Q: The target is an NlpC/P60 domain-containing protein from Candidatus Wolfebacteria.

Target sequence: MNRAEQTAKLIATAEKYVGFPYAYGAYRDAKLGEDPKGFDCSFFTHYVFNQAIEKSLPLSSLEQAAEAFTGQREVKQLSEAQTGDLLFFRGDRGHYNDNLFNGREILIGHVGIYIKETNEIIHAQSAKGVIREKLEDVQKRVPKAYQITFIGNYF

Starting binder: NYGMKYTKKELFELLPKEKKFIEKMFKDLGKEDSVTVDEFIDYAKKHSKDSQKLFNKFAEASGDQ

Backbone model:
Amino acid sequence: MNRAEQTAKLIATAEKYVGFPYAYGAYRDAKLGEDPKGFDCSFFTHYVFNQAIEKSLPLSSLEQAAEAFTGQREVKQLSEAQTGDLLFFRGDRGHYNDNLFNGREILIGHVGIYIKETNEIIHAQSAKGVIREKLEDVQKRVPKAYQITFIGNYF
Amino acid sequence: NYGMKYTKKELFELLPKEKKFIEKMFKDLGKEDSVTVDEFIDYAKKHSKDSQKLFNKFAEASGDQ
Repeated sequence: MNRAEQTAKLIATAEKYVGFPYAYGAYRDAKLGEDPKGFDCSFFTHYVFNQAIEKSLPLSSLEQAAEAFTGQREVKQLSEAQTGDLLFFRGDRGHYNDNLFNGREILIGHVGIYIKETNEIIHAQSAKGVIREKLEDVQKRVPKAYQITFIGNYF
Repeated sequence: NYGMKYTKKELFELLPKEKKFIEKMFKDLGKEDSVTVDEFIDYAKKHSKDSQKLFNKFAEASGDQ
């Protein structure tokens, strides 16, 4: 599969789960051969990448960002991001591990899948569950939490 | 961020209505300083009737979605 085919399959797979409820820690309930009953932010991205293109992402958002950072797959700014890239956000409090980013302080509390064509994100959002929404709408609604702190390419 | 560690004091601040549960958790796990989010989830699944509600409260309070 080329990048365009992988991206299309990724977004189609992510859309399948729109409307599923938010469930923090849901990865611990995973059962082989069945879809989860709900998702948190990083389990959603983990599961979608695994199902769509057989890519195994780390389970936590910090580790997902660290994988792209270590692999030199950082996207430097939103204008360079493509559909299927992951957007990482600060969250209300910001979480970081200095050991993961070679001393660069990257605060992460949330992650979602970017859609460039419409400037949207598909994510498991704590209040709404799995939802596709305009990036600007979520940033206006929760501006502190939805500051972009890292962008990664996993193709 | 399942590997993140939280002290008893931090968990009291995040979950003020769960103080007794948190005290028992630290005692049962033999932890004096901190627990990881994974340890918290595992303990709560064994010892709380409505553990998913507790996890979602934690996510909301901590900002770790």

A: All structures and outcomes here come from a prediction model, so real binding may differ.

Q: What does E18H/S48Y/Q65S do to the binder?

A: The predicted effect is positive, and this candidate becomes the baseline. At the binder's tail, serine gives up glutamine's contacts with target S126 but keeps hydrogen bonds to Y22, C41, G109 and H110, mostly through its backbone. A short polar residue seems sufficient there. Positions 18 and 48 make no lasting target contact, and no single swap can take the credit.

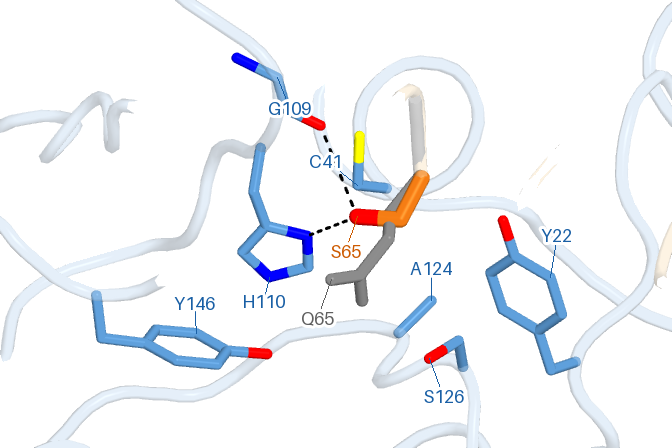
Q65S beside target Y22, C41, G109 and H110, with the old side chain gray, the new one orange and target residues blue. In every panel, a dashed line is a polar contact in that particular model; the discussion ignores those that don't recur across predictions.

Q: How about V37I/I41Y/F58L?

A: Strongly negative, with no reliable pose predicted. All three original residues, on helices 3 and 4, rest against target Y24. Reshaping them together may spoil the fit around that ring.

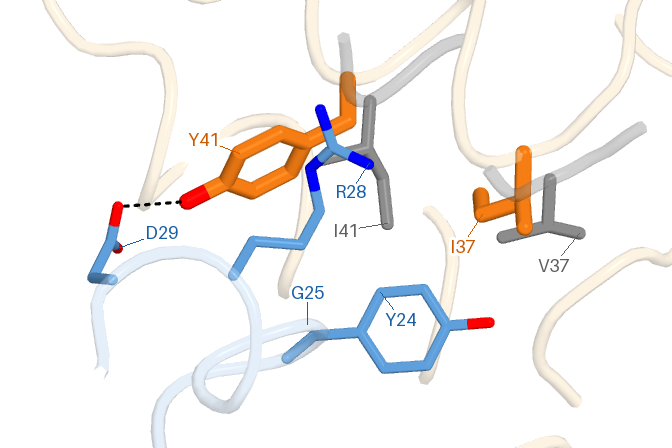
I41Y and V37I near target Y24, G25, R28 and D29.

Q: And Y2Q/D42W/S62F?

A: The effect is very negative, and the binder's placement is uncertain. Binder Y2 lies against target Y24, Y27, L59 and S60 and hydrogen-bonds to D40, a reach glutamine probably cannot match. Tryptophan cannot replace D42's salt bridge to target R28, and phenylalanine adds bulk near target R93 and H95.

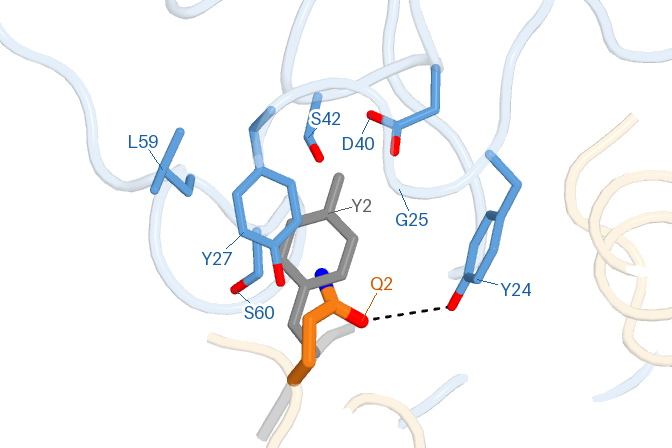
Y2Q among target Y24, Y27, D40, L59 and S60.

Q: What happens with L14D/K45M/G63Q?

A: A large negative effect is predicted despite new contacts: D14 pairs with target R93, and Q63 hydrogen-bonds to target Y24 and D92. Methionine on helix 3 drops the salt bridge to target D29, and binder D64 loses its bond to Y24. Those losses may outweigh the gains.

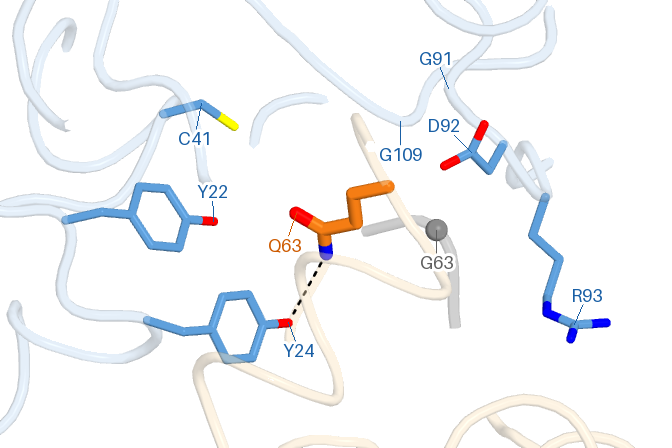
G63Q near target Y24, D92 and R93.

Q: What about D42S/Q52R/D64E?

A: This comes out negative. S42 has only a hydrogen bond to target R28 where aspartate had a salt bridge. The longer E64 still touches target Y24 and H95 but no longer bonds to Y24. R52 adds a salt bridge to target D29, apparently too little to compensate.

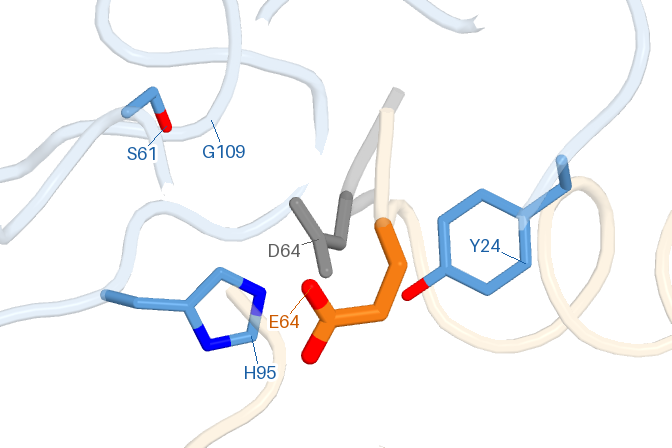
D64E beside target Y24 and H95.

Q: How does L14A/A59L/D64P fare?

A: The prediction is sharply negative and gives no trustworthy pose. Leucine may crowd the spot where the small A59 meets target Y24, while proline stiffens the tail and lacks D64's hydrogen-bonding side chain. L14 only grazes the target, though trimming it could affect the binder's fold.

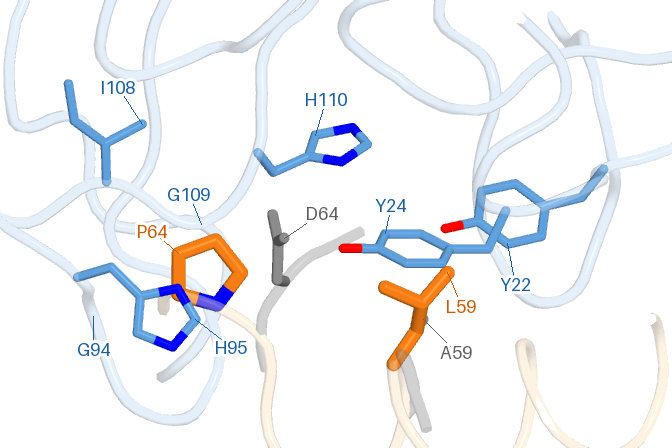
D64P and A59L, laid onto the baseline's pose, near target Y22, Y24 and H95.

Q: And D38E/D42P?

A: The effect is negative. Both helix 3 aspartates lose their salt bridges to target R28, and position 38 also loses its hydrogen bond to target Y27. Proline still touches R28, but it has no charge and may distort the helix.

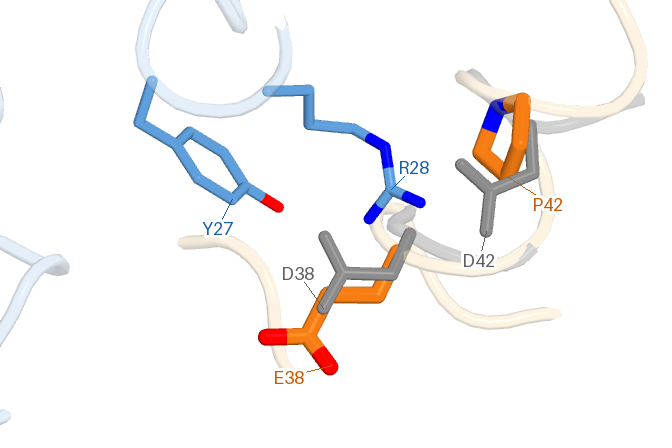
D38E and D42P facing target Y27 and R28.

Q: What does V37I/A61V/S65D give?

A: A negative result, which the contacts do little to explain. I37 still rests on target Y24, and V61 loses only a faint touch with target R93. D65 keeps the tail's backbone bonds and its bond to target H110, but drops serine's side-chain bond to G109.

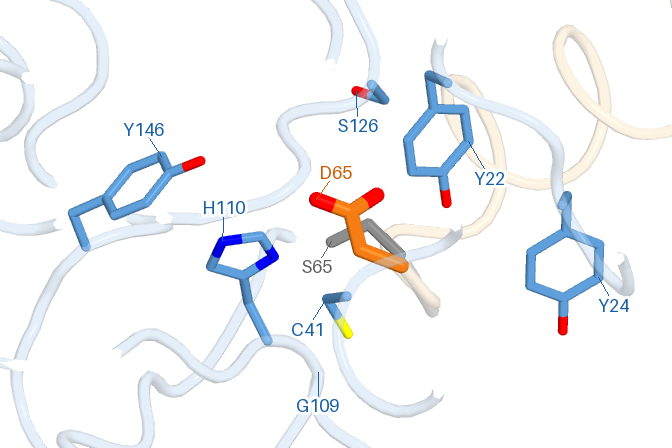
S65D among target Y22, C41, G109 and H110.

Q: How about F55H/E60K/D64E?

A: Its predicted effect is negative. H55 stays against target Y24, though a more polar ring may suit that spot less. Position 60 remains at the fringe, near target D92. E64 gains a hydrogen bond to target H95 but again loses the one to Y24, suggesting aspartate's length fits better.

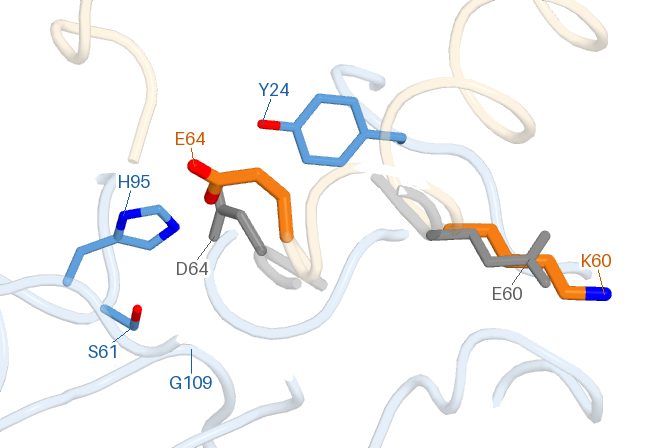
D64E and E60K, with target Y24, S61 and H95.

Q: What comes of Y2V/Y6L/D64L?

A: A strongly negative effect. Valine keeps only target Y27 from Y2's broad set of partners, and neighboring binder N1 loses hydrogen bonds to target S61, L62 and H95. L64 leaves target Y24 and H95 for H110 and V142, while position 6 loses a marginal contact. Both ends of the binder appear less well anchored.

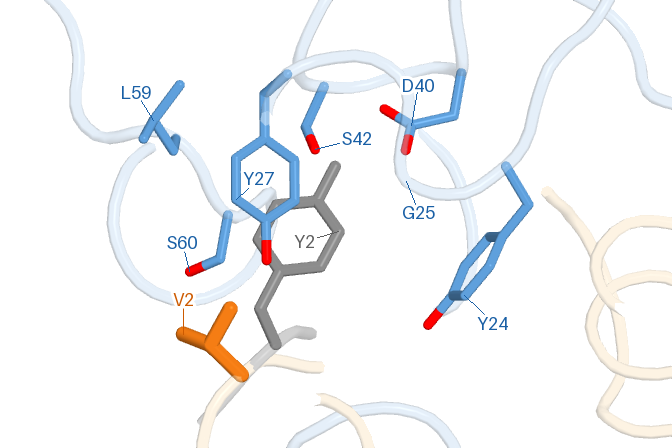
Y2V near target Y24, Y27, D40 and L59.

Q: And N1Q/M25A/S62I?

A: The model predicts a negative effect. Q1 keeps most of asparagine's hydrogen bonds but loses the one to target H95, along with its packing against target L62. I62 makes a backbone bond to H95, yet binder F58 slips off target Y24. Position 25 lies away from the interface, so any effect there is probably indirect.

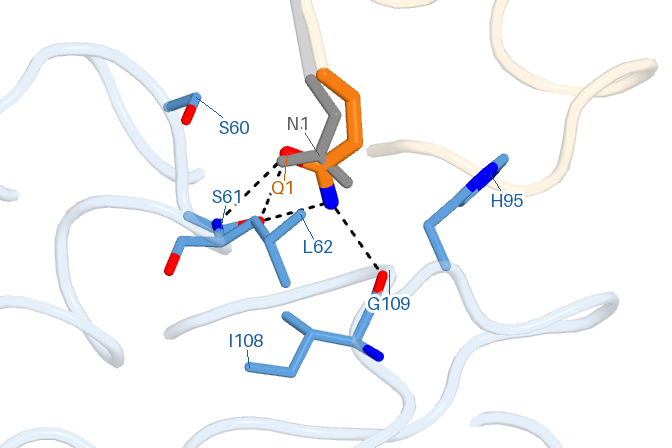
N1Q beside target S61, L62, H95 and I108.

Q: What about Y6I/Q52R?

A: Here the effect is heavily negative. R52 preserves glutamine's contacts with target A23 and Y24 and again pairs with D29. I6 loses a light touch with target H95, and binder N1 loses its bond to that histidine. These modest changes do not account for so large a drop.

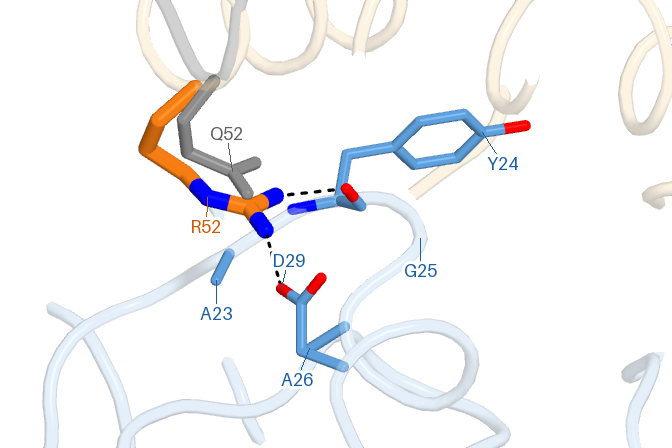
Q52R near target A23, Y24 and D29.

Q: How does H47N/F55L fare?

A: The effect is strongly positive, making this the baseline, with the earlier E18H/S48Y/Q65S retained. Leucine packs against target Y24 as phenylalanine did. On helix 3, binder I41 now also reaches target G25 and Y27, and D42 packs against R28. The smaller hydrophobic residue may let that helix settle closer, although position 47, which has no lasting target contact, could contribute too.

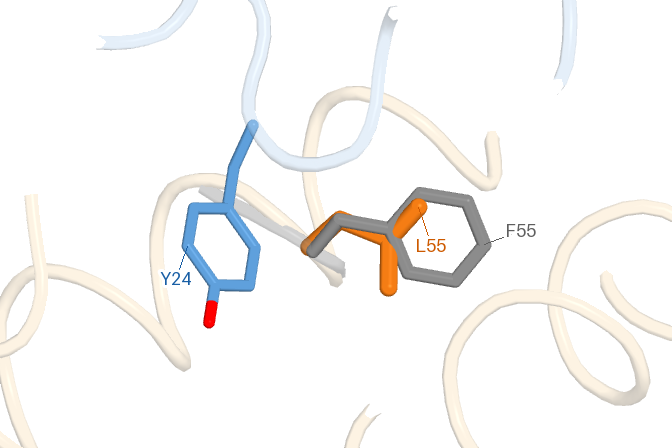
F55L beside target Y24.

Q: What does N56Q/E60R do?

A: The predicted effect is very negative. Binder N56 packs against target Y22 and hydrogen-bonds to the Y24 backbone, whereas glutamine merely brushes Y22. R60 makes no lasting contact, and binder Y2 and L55 both come away from Y24. The extra carbon at 56 may upset a closely spaced fit.

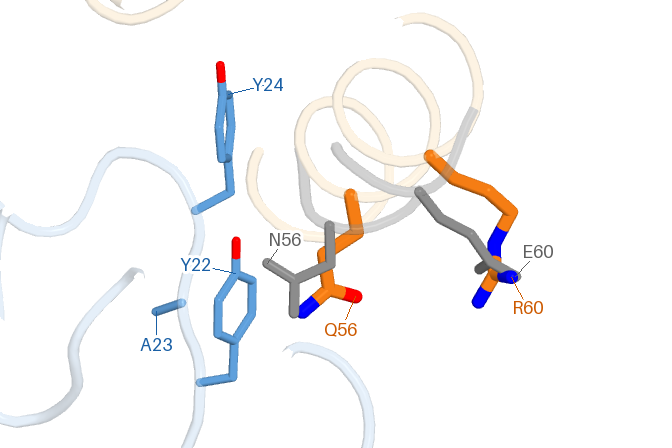
N56Q and E60R, with target Y22, A23 and Y24.

Q: And K45P/L55R/A59V?

A: Sharply negative, and the model cannot place the binder with confidence. Proline removes the charge that pairs with target D29 and may bend helix 3. Arginine brings charge, and valine extra bulk, to the hydrophobic patch against target Y24.

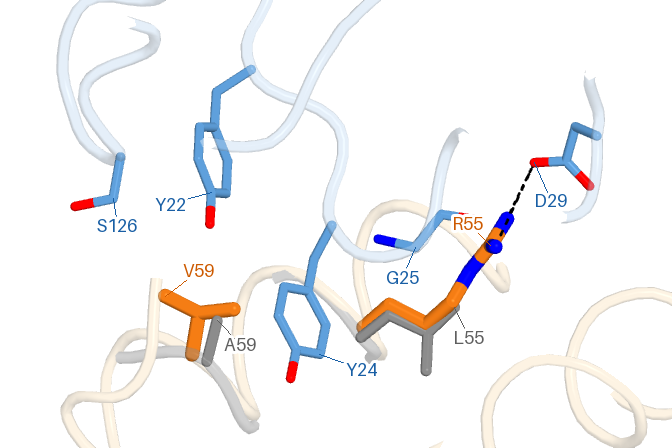
L55R and A59V near target Y22, Y24 and D29.

Q: What about D38E/A59V?

A: A large negative effect is expected, even though E38 keeps its bonds to target Y27 and R28 and V59 touches both Y22 and Y24. Elsewhere, packing is lost between binder I41 and target Y27, D42 and R28, and N56 and Y22. The larger side chains may hold the helices slightly away.

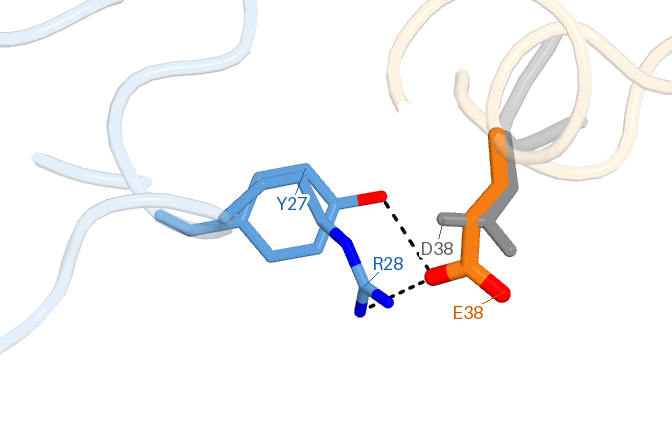
D38E facing target Y27 and R28.

Q: How about I41F/N56L/S65L?

A: The result is strongly negative, without a dependable pose. Phenylalanine may be too large for I41's seat among target Y24, G25, Y27 and R28. Neither leucine can supply the side-chain hydrogen bonds that N56 and S65 make.

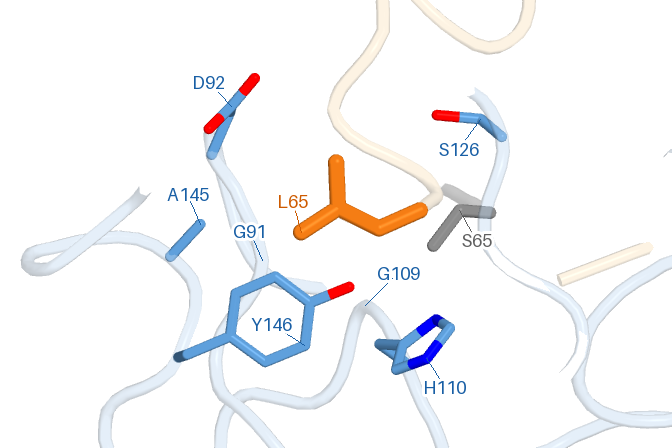
S65L near target G109, H110 and S126.

Q: What happens with M4N/Q52S?

A: This has a negative effect. In the binder's opening loop, N4 trades methionine's packing against target H95 for a hydrogen bond. On helix 4, S52 loses contact with target A23 and the Y24 backbone, probably because it is too short.

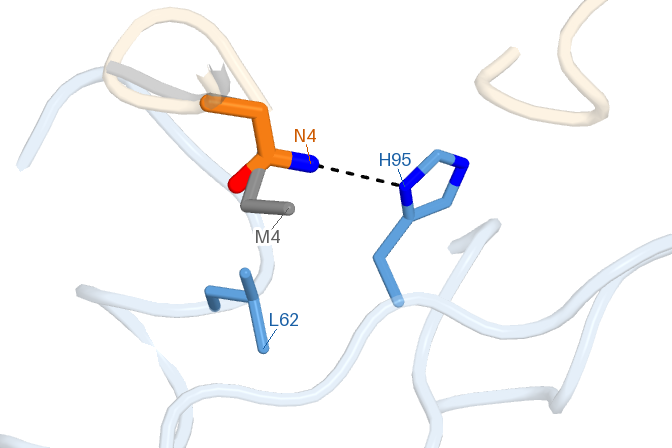
M4N beside target L62 and H95.

Q: And L14E/S62G/D64T?

A: The prediction is heavily negative. E14 gains a salt bridge to target R93, but G62 loses the backbone bond to target H95, and T64 leaves target Y24. Binder N1 also loses its bonds to target S61, L62 and I108. A few new contacts elsewhere apparently cannot offset this loosening of both ends.

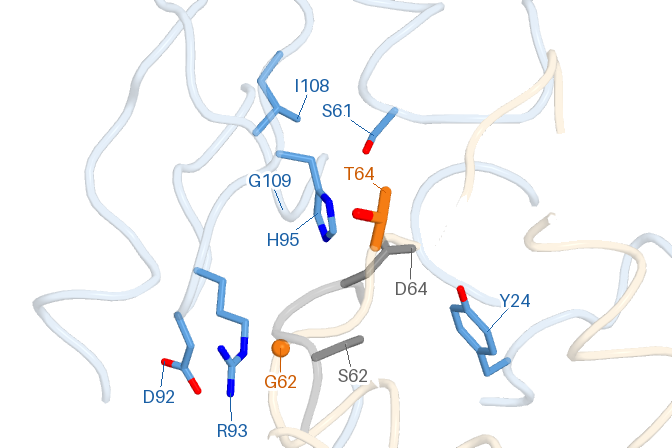
D64T and S62G near target Y24, R93 and H95.

Q: Which design comes out best?

A: The one carrying E18H/H47N/S48Y/F55L/Q65S. Its predicted effect relative to the start is strongly positive, and its interface is modelled with confidence.

Its sequence: NYGMKYTKKELFELLPKHKKFIEKMFKDLGKEDSVTVDEFIDYAKKNYKDSQKLLNKFAEASGDS

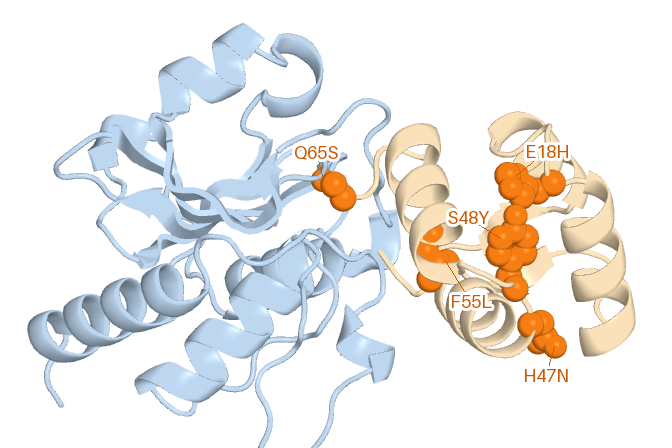
The final complex, with the target pale blue, the binder pale orange and side chains that differ from the start as orange spheres.

Q: What does this target want from a binder?

A: The predictions favor a close hydrophobic fit around target Y24, supplied by binder Y2, V37, I41, L55, F58 and a small A59. Binder Q52 and N56 add polar groups of the right reach for the Y24 backbone. Along helix 3, aspartates at 38 and 42 pair with target R28, and lysine at 45 with target D29.

At the binder's ends, the model prefers N1 bonding to target S61, L62, H95 and I108, Y2 bonding to target D40, D64 bonding to target Y24, and a small polar S65 beside target G109 and H110.

It disfavors candidates with extra bulk at 41 or 59, longer versions of the polar residues at 1, 38, 56 and 64, loss of the ring at 2, or prolines in helix 3. Added salt bridges to target R93 or D29 bring no predicted gain in these candidates. Since every candidate combines swaps, these preferences for individual positions remain inferences.